Researcher: The target is TsaE from Candidatus Azambacteria, a protein of tRNA threonylcarbamoyladenosine biosynthesis. The site spans its first strand, the following helix and residues near its C-terminus.

Target sequence: MNIIVTKSAEETKIVAKLFAEMLAQEMTAQGAVVVALDGALGAGKTTFAQGFAEGLGVKEKVKSPTFVLMHKHVLKGTSKKSQVKKYKYFYHADCYRLESEKDVSAIGLDEVMQDPENIVLVEWARRIKKAMPKDTIRVKFSYINGQTRKINFN

Starting minibinder, 88 residues: MSVEELIKKLKKILKELGLSLLAEQIENLKDEKEKKLLQDILDYIAKSKNPSFQEAQKALKERFKKYGIKNPQLERYFKFIVFILVNS

Structure prediction before any mutation:
Amino acid sequence: MNIIVTKSAEETKIVAKLFAEMLAQEMTAQGAVVVALDGALGAGKTTFAQGFAEGLGVKEKVKSPTFVLMHKHVLKGTSKKSQVKKYKYFYHADCYRLESEKDVSAIGLDEVMQDPENIVLVEWARRIKKAMPKDTIRVKFSYINGQTRKINFN
Amino acid sequence: MSVEELIKKLKKILKELGLSLLAEQIENLKDEKEKKLLQDILDYIAKSKNPSFQEAQKALKERFKKYGIKNPQLERYFKFIVFILVNS
């Protein structure tokens, strides 16, 4: 069993928040924590991204960075959550508009994904499949019906 | 506390978080090895007075090895469940 079913956008945000909090507290991260969100348009990826950022303590409103390609958020290492403290930056990338893996270097995403101080969330990662690190955490979204979604942690 | 009491507690926590479908999924786990692994990690948590997530994560990794289950997706799923339980 490796699938979580959610009935609403609100439940998807709760799952995402808890998942981000868990990842920030894992004891074995050697490089950047890279999370890839895969699924059809409207499957819940942006809702998940919002909850995920909230779980990291990001206070800014999070939107998919489709046009600017990548947003950087500073993770304040002060007295918030001590586990998040080892990560300095949260990057949110949207690869929908990228045409090839060659574009990854052009926007610096390859360097961002190698830096152990970063947590990186990548929407539409299948556009750059060969550029993704081998240890990428993959979260797949699919529909069941209405507002019900399946979230598969890979 | 018993494993049954801990499962009941976990389901209550999940319902309070608004994750009732996840509570149902745990109840309907079918694979006997996966059920035994889940029961074993829950027994560990019940016997350990307030384990940290780091301690529970290590114990979970050891149990995946003990039961010979090579399923990274399932391991992440159980890790998520364990995280919710010990951080409640």

Modeller: All the structures and binding effects I describe are computed predictions, not measurements.

Researcher: The first step pairs L17W with F83N. Binder L17, in helix 1, grazes target I14 and L18, while F83, in helix 5, rests against target E21, M22 and Q25. What happens?

Modeller: Predicted binding is greatly reduced from the start, and no reliable pose emerges. Losing the ring against the target helix or adding a bulky tryptophan could be responsible.

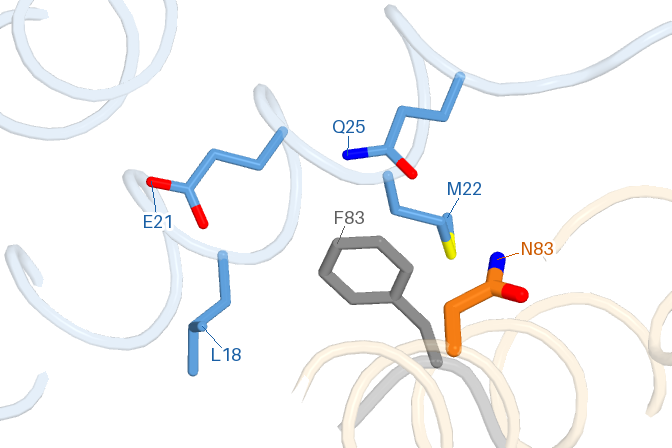
F83N overlaid on the earlier pose, with the old side chain gray, the new one orange, and target L18, E21, M22 and Q25 blue. These views use one predicted model apiece and draw its polar contacts as dashes; the description keeps to bonds found in a majority of the models.

Researcher: What about Q54E with F80H? Binder Q54, in helix 4, touches target M27. F80, in helix 5, nestles among target I4, V15, L18, F19, M22 and F153.

Modeller: Computed binding goes down sharply, with no dependable placement. Polar histidine probably suits that hydrophobic patch poorly, though the new charge may also contribute.

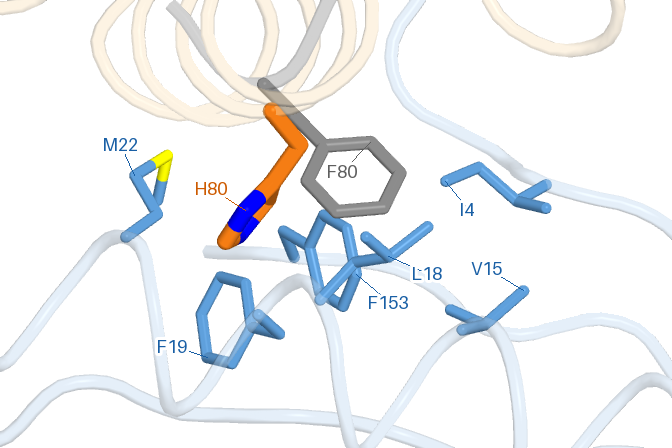
F80H overlaid on the earlier pose, among target I4, V15, L18, F19, M22 and F153.

Researcher: Q73N shortens a helix 5 residue lying against target N2 and N154. Does that matter?

Modeller: Predicted binding is essentially unchanged, so the start remains the best design so far. Asparagine keeps both contacts, suggesting either amide serves, although binder L74 loses target M1.

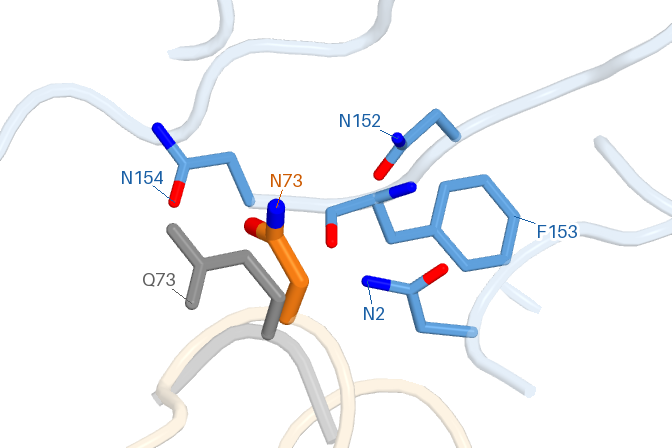
Q73N beside target N2, N152, F153 and N154.

Researcher: And L22N, in helix 2, where the leucine only brushes target I4?

Modeller: It is predicted to bind far more weakly. Asparagine meets target V5, and other contacts shift, with binder Q54 losing target M27 and binder R76 losing target F153. Leucine may help seat helix 2 against the nonpolar side chains of the target strand.

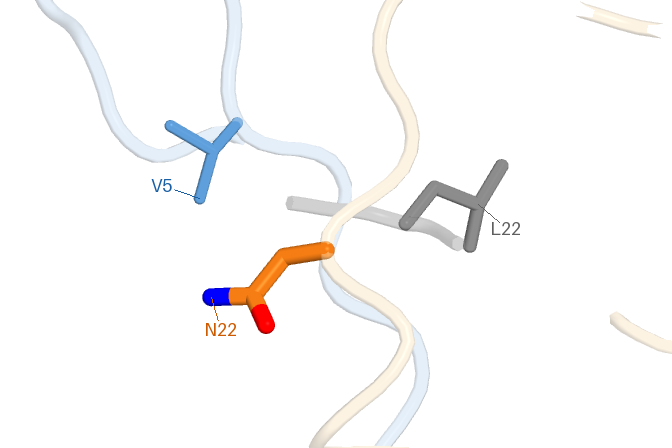
L22N near target V5, with the old binder overlaid on the new pose.

Researcher: Binder Q57, in helix 4, lightly touches target E26 and M27. What does Q57W do?

Modeller: It is predicted to diminish binding. Tryptophan finds no lasting target contact, although binder Q25 gains target M1. The large ring apparently has nothing to settle into at this edge.

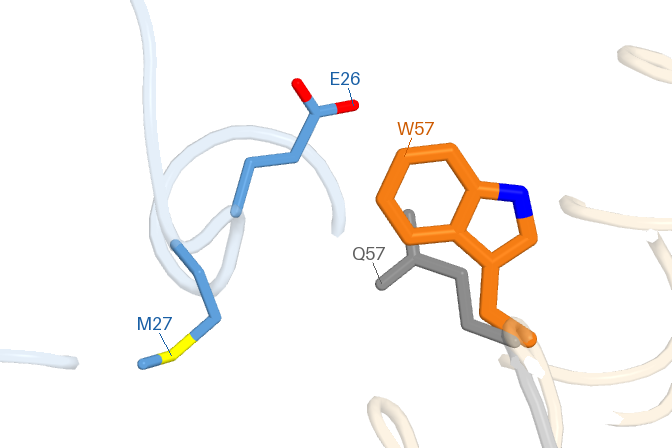
Q57W with target E26 and M27.

Researcher: How do L22E and Q25K fare together in helix 2? L22 skims target I4, and binder Q25 hydrogen-bonds to the backbone of target I3.

Modeller: Computed binding goes down. Glutamate lies against I4, and lysine keeps the hydrogen bond while reaching target M1, but binder L19 loses target I14. Placing charges beside nonpolar residues may cost more than the added contacts return.

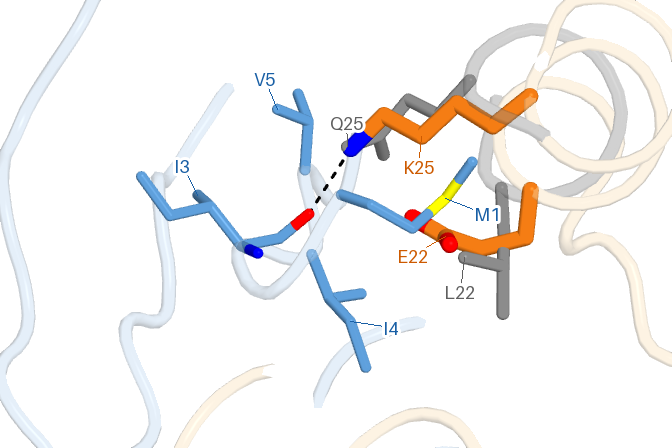
Q25K and L22E along target M1, I3, I4 and V5.

Researcher: G18T adds a side chain to a binder loop glycine just within reach of target E11. What follows?

Modeller: Predicted binding is severely reduced, and the pose becomes uncertain. The loop may need a backbone shape that glycine adopts more easily than branched threonine.

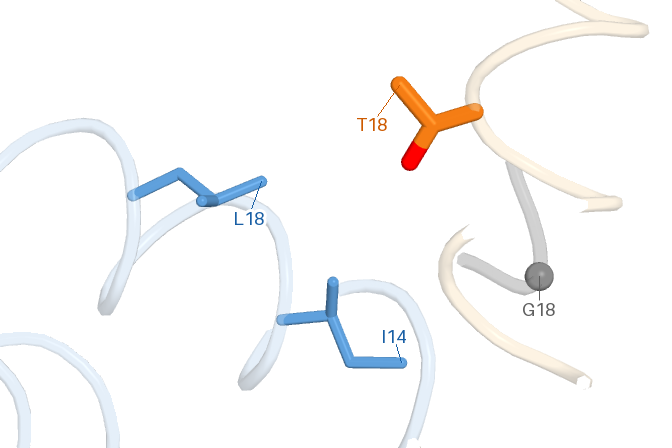
G18T overlaid on the earlier pose, near target I14 and L18.

Researcher: What about F80H alone, replacing the ring surrounded by target I4, V15, L18, F19, M22 and F153?

Modeller: It is predicted to bind much more weakly, with no convincing pose. The histidine is thus sufficient without Q54E, probably because its ring nitrogens would be buried without hydrogen-bond partners.

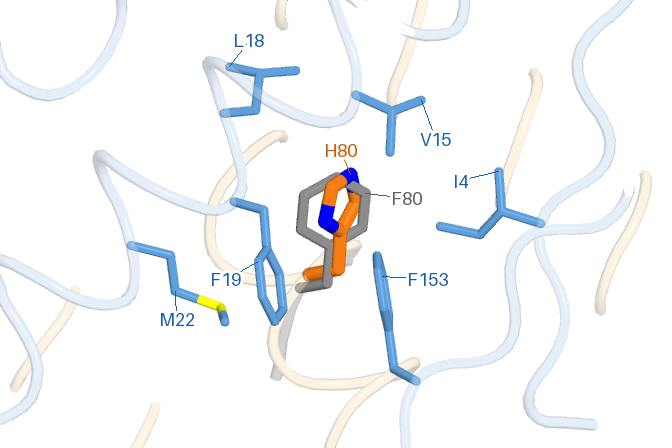
F80H overlaid on the earlier pose, with target I4, V15, L18, F19, M22 and F153.

Researcher: Binder F53, in helix 4, leans on target M22, Q25 and E26. How does F53N do?

Modeller: Computed binding goes down steeply. Asparagine hydrogen-bonds to target Q25, but the ring's packing disappears, binder Q54 loses target M27, and binder K79 loses target M22. A hydrogen bond seems a poor substitute for covering this end of the helix.

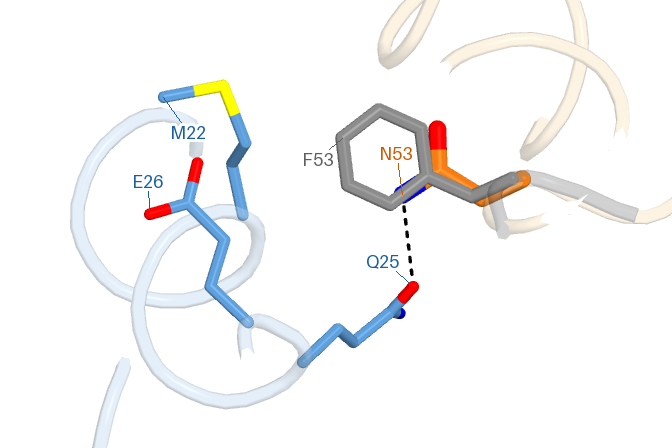
F53N beside target M22, Q25 and E26.

Researcher: And Q54V next door, where the glutamine touches target M27?

Modeller: That is predicted to diminish binding greatly. The binder adopts a different pose, with valine making no consistent target contact. A short, branched side chain may lack the reach or unsettle helix 4.

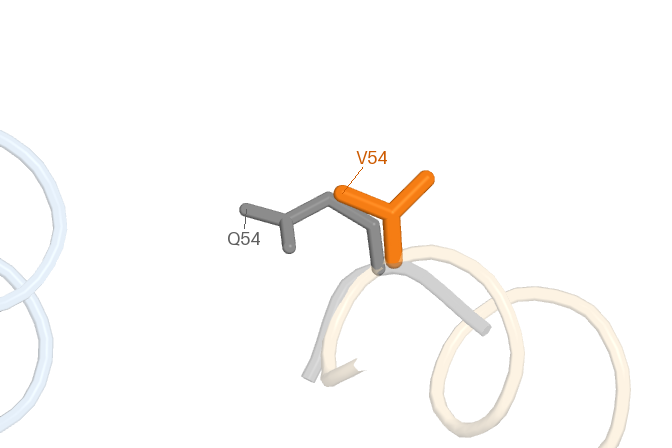
Q54V, with the old binder overlaid on the new pose.

Researcher: Suppose F80I and F83Q come together. F80 fills the hydrophobic patch around target L18 and F19, while F83 covers target E21, M22 and Q25.

Modeller: The variant is predicted to bind far more weakly and cannot be placed reliably. Isoleucine may not fill a ring's space, and glutamine offers less nonpolar surface, but their effects cannot be separated.

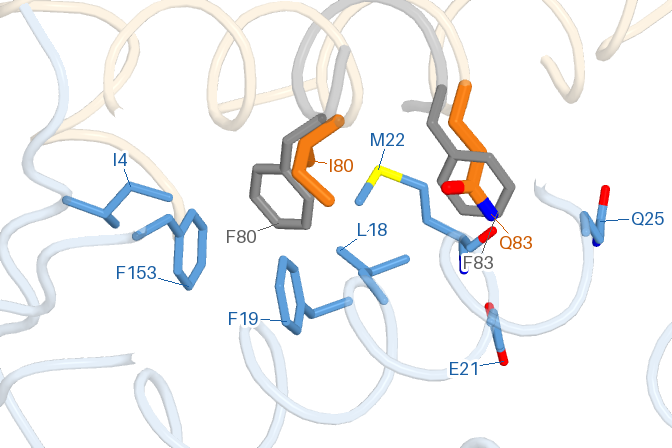
F80I and F83Q overlaid on the earlier pose, with target I4, L18, F19, E21, M22, Q25 and F153.

Researcher: What does Q57E do at the helix 4 position that grazes target E26 and M27?

Modeller: Predicted binding is sharply reduced. The pose changes, and glutamate holds no stable contact with the target. Repulsion from E26 is plausible, but would not explain Q57W, so a neutral, modestly sized side chain may simply fit better.

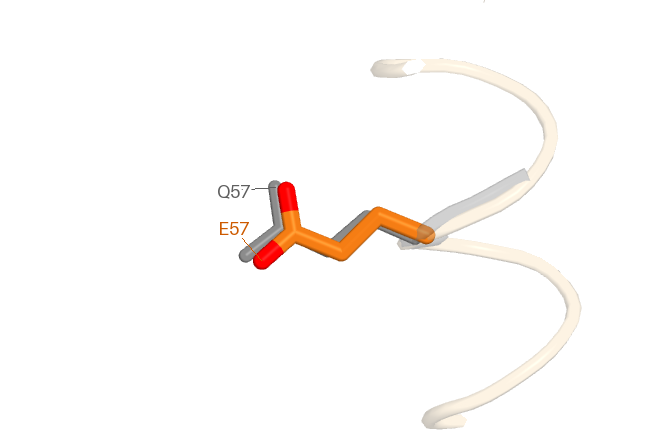
Q57E, with the old binder overlaid on the new pose.

Researcher: Take G18N with L74F. The loop glycine brushes target E11, and L74, in helix 5, sits against target M1.

Modeller: Computed binding goes down. Asparagine only skims target E10, E11 and I14, and phenylalanine only grazes M1 and N2. Binder Q73 gains a hydrogen bond to target N2, while binder Q54 loses target M27. Either loop strain or added bulk could explain it.

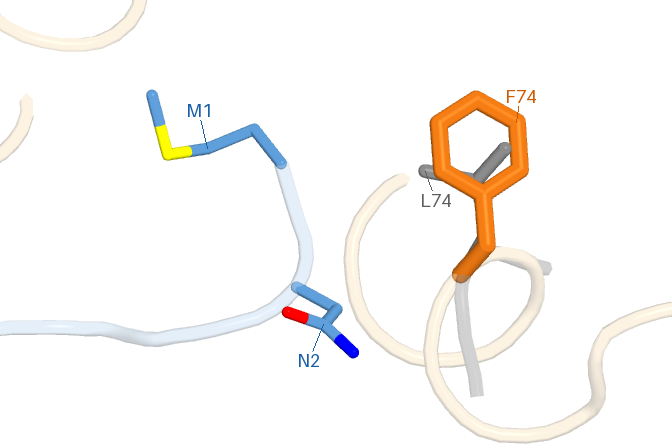
L74F near target M1 and N2.

Researcher: How about D43E with Q73G? Binder D43, in helix 3, has no regular target contact, while Q73 meets target N2 and N154.

Modeller: Predicted binding is improved, making this the best design so far, and both mutations carry forward. E43 still does not engage the target, glycine lightly touches target N2, F153 and N154, and binder L22 now settles against target I4. Removing the glutamine may let the binder seat differently, but neither mutation can be credited alone.

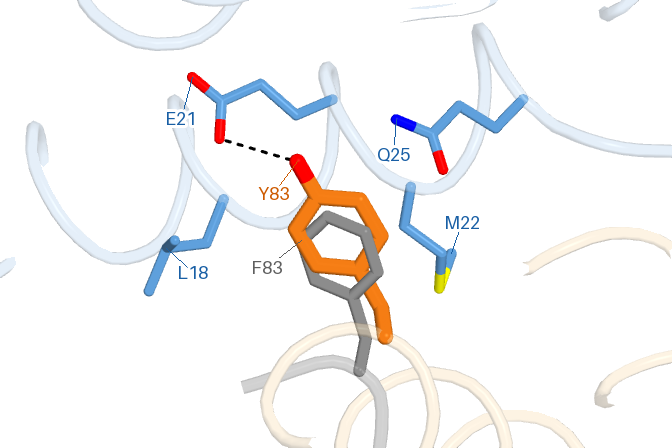
F83Y beside target L18, E21, M22 and Q25.

Researcher: That skips a step. Before D43E and Q73G comes L19F with F83Y, made on the starting design. Binder loop residue L19 touches target I14 and V15, and F83 touches target E21, M22 and Q25. How does that pair compare with the start?

Modeller: It is predicted to bind much more weakly, with no trustworthy pose. Both mutations add bulk, so either may crowd the target helix. Neither is kept, and the design going forward differs from the start only by D43E and Q73G.

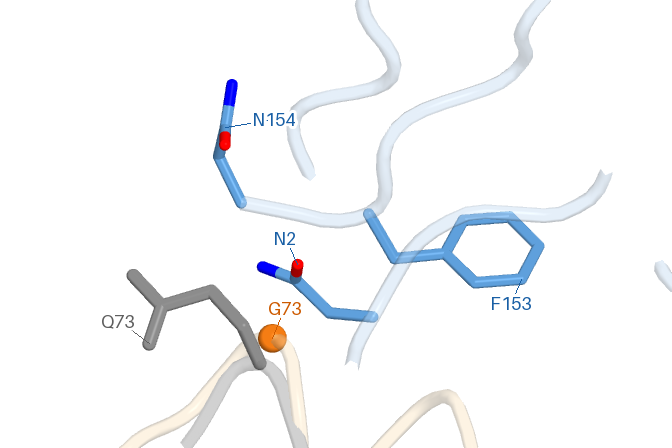
Q73G beside target N2, F153 and N154.

Researcher: On that design, what does L74A do by trimming the leucine that contacts target M1?

Modeller: It is predicted to boost binding, and joins D43E and Q73G in the best design so far. Alanine only brushes target M1 and N2, but binder E34 now meets M1 and binder Y77 reaches target I3. The smaller side chain probably makes room for the target's N-terminus.

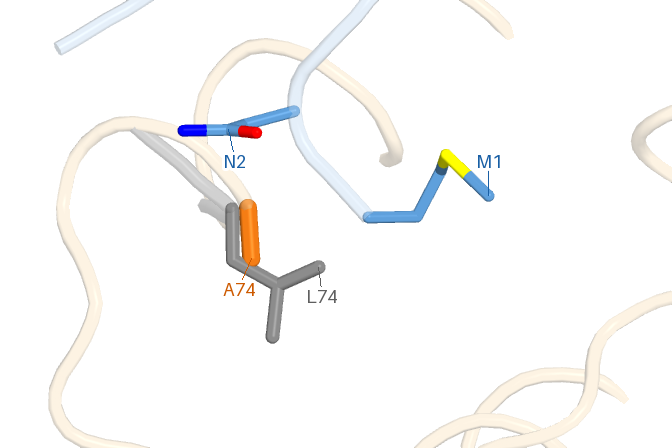
L74A near target M1 and N2.

Researcher: And L29P with N71D, both in binder loops? L29 rests on target M1, and N71 grazes target N2.

Modeller: Predicted binding is about the same, so neither is kept. Proline still touches M1, while aspartate has no lasting target contact. Binder Q57 gains a hydrogen bond to the target M27 backbone and binder F78 meets M1, but the new E34 and Y77 contacts vanish. These changes may cancel out.

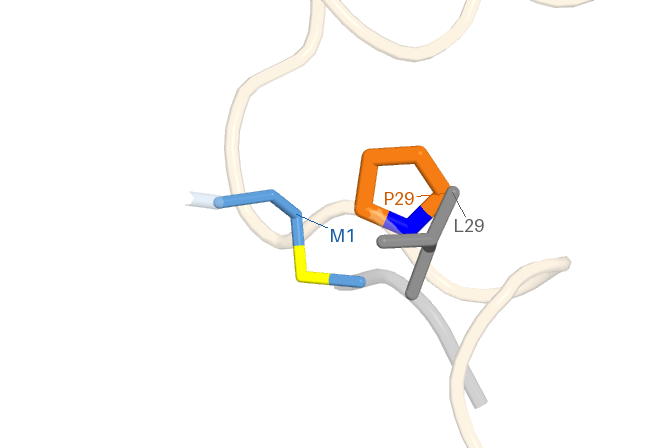
L29P beside target M1.

Researcher: What about F80K with F83V? Here F80 contacts target I4, V15, L18, F19 and M22, and F83 contacts target E21, M22 and Q25.

Modeller: Computed binding goes down drastically, leaving no credible pose. Burying lysine's charge is probably costly, and valine would cover less of the helix.

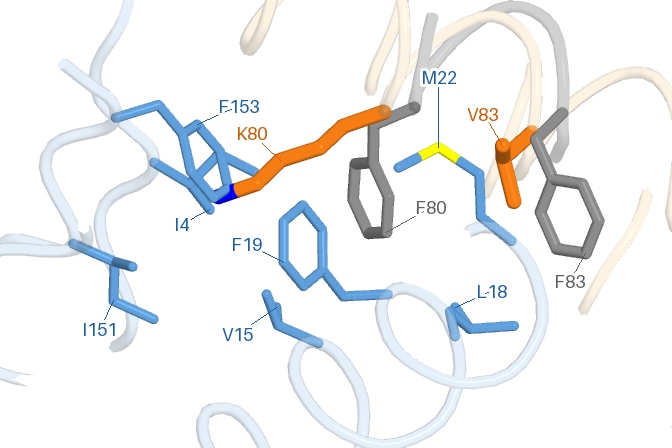
F80K and F83V overlaid on the earlier pose, with target I4, V15, L18, F19, M22, I151 and F153.

Researcher: Which design is best overall?

Modeller: The one carrying D43E, Q73G and L74A. It is predicted to bind far more tightly than the start, with a confidently modelled interface.

Final sequence: MSVEELIKKLKKILKELGLSLLAEQIENLKDEKEKKLLQDILEYIAKSKNPSFQEAQKALKERFKKYGIKNPGAERYFKFIVFILVNS

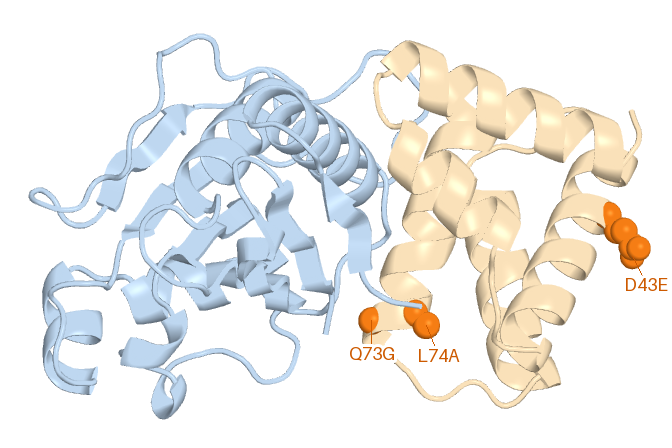
The final complex, with the target pale blue, the binder pale orange and side chains that differ from the start as orange spheres.

Researcher: So what does this target want from a binder?

Modeller: The predictions favor phenylalanine at binder position 80, in the hydrophobic patch between the target's first strand and helix, and at 53, over target M22, Q25 and E26. Binder L19, F83 and I84 extend that nonpolar cover, though none is changed alone. Along the strand, the favored arrangement has binder L22 against target I4, binder Y77 across target M1 to I4, and binder Q25 hydrogen-bonded to the backbone.

Near the target's N-terminus they favor small side chains: alanine at binder 74 and possibly glycine at 73, which appears only together with D43E. They disfavor polar replacements at binder 22, 53 and 80, and warn against treating lightly engaged positions as free to change, since the tested substitutions for binder G18, Q54 and Q57 all come with reduced predicted binding.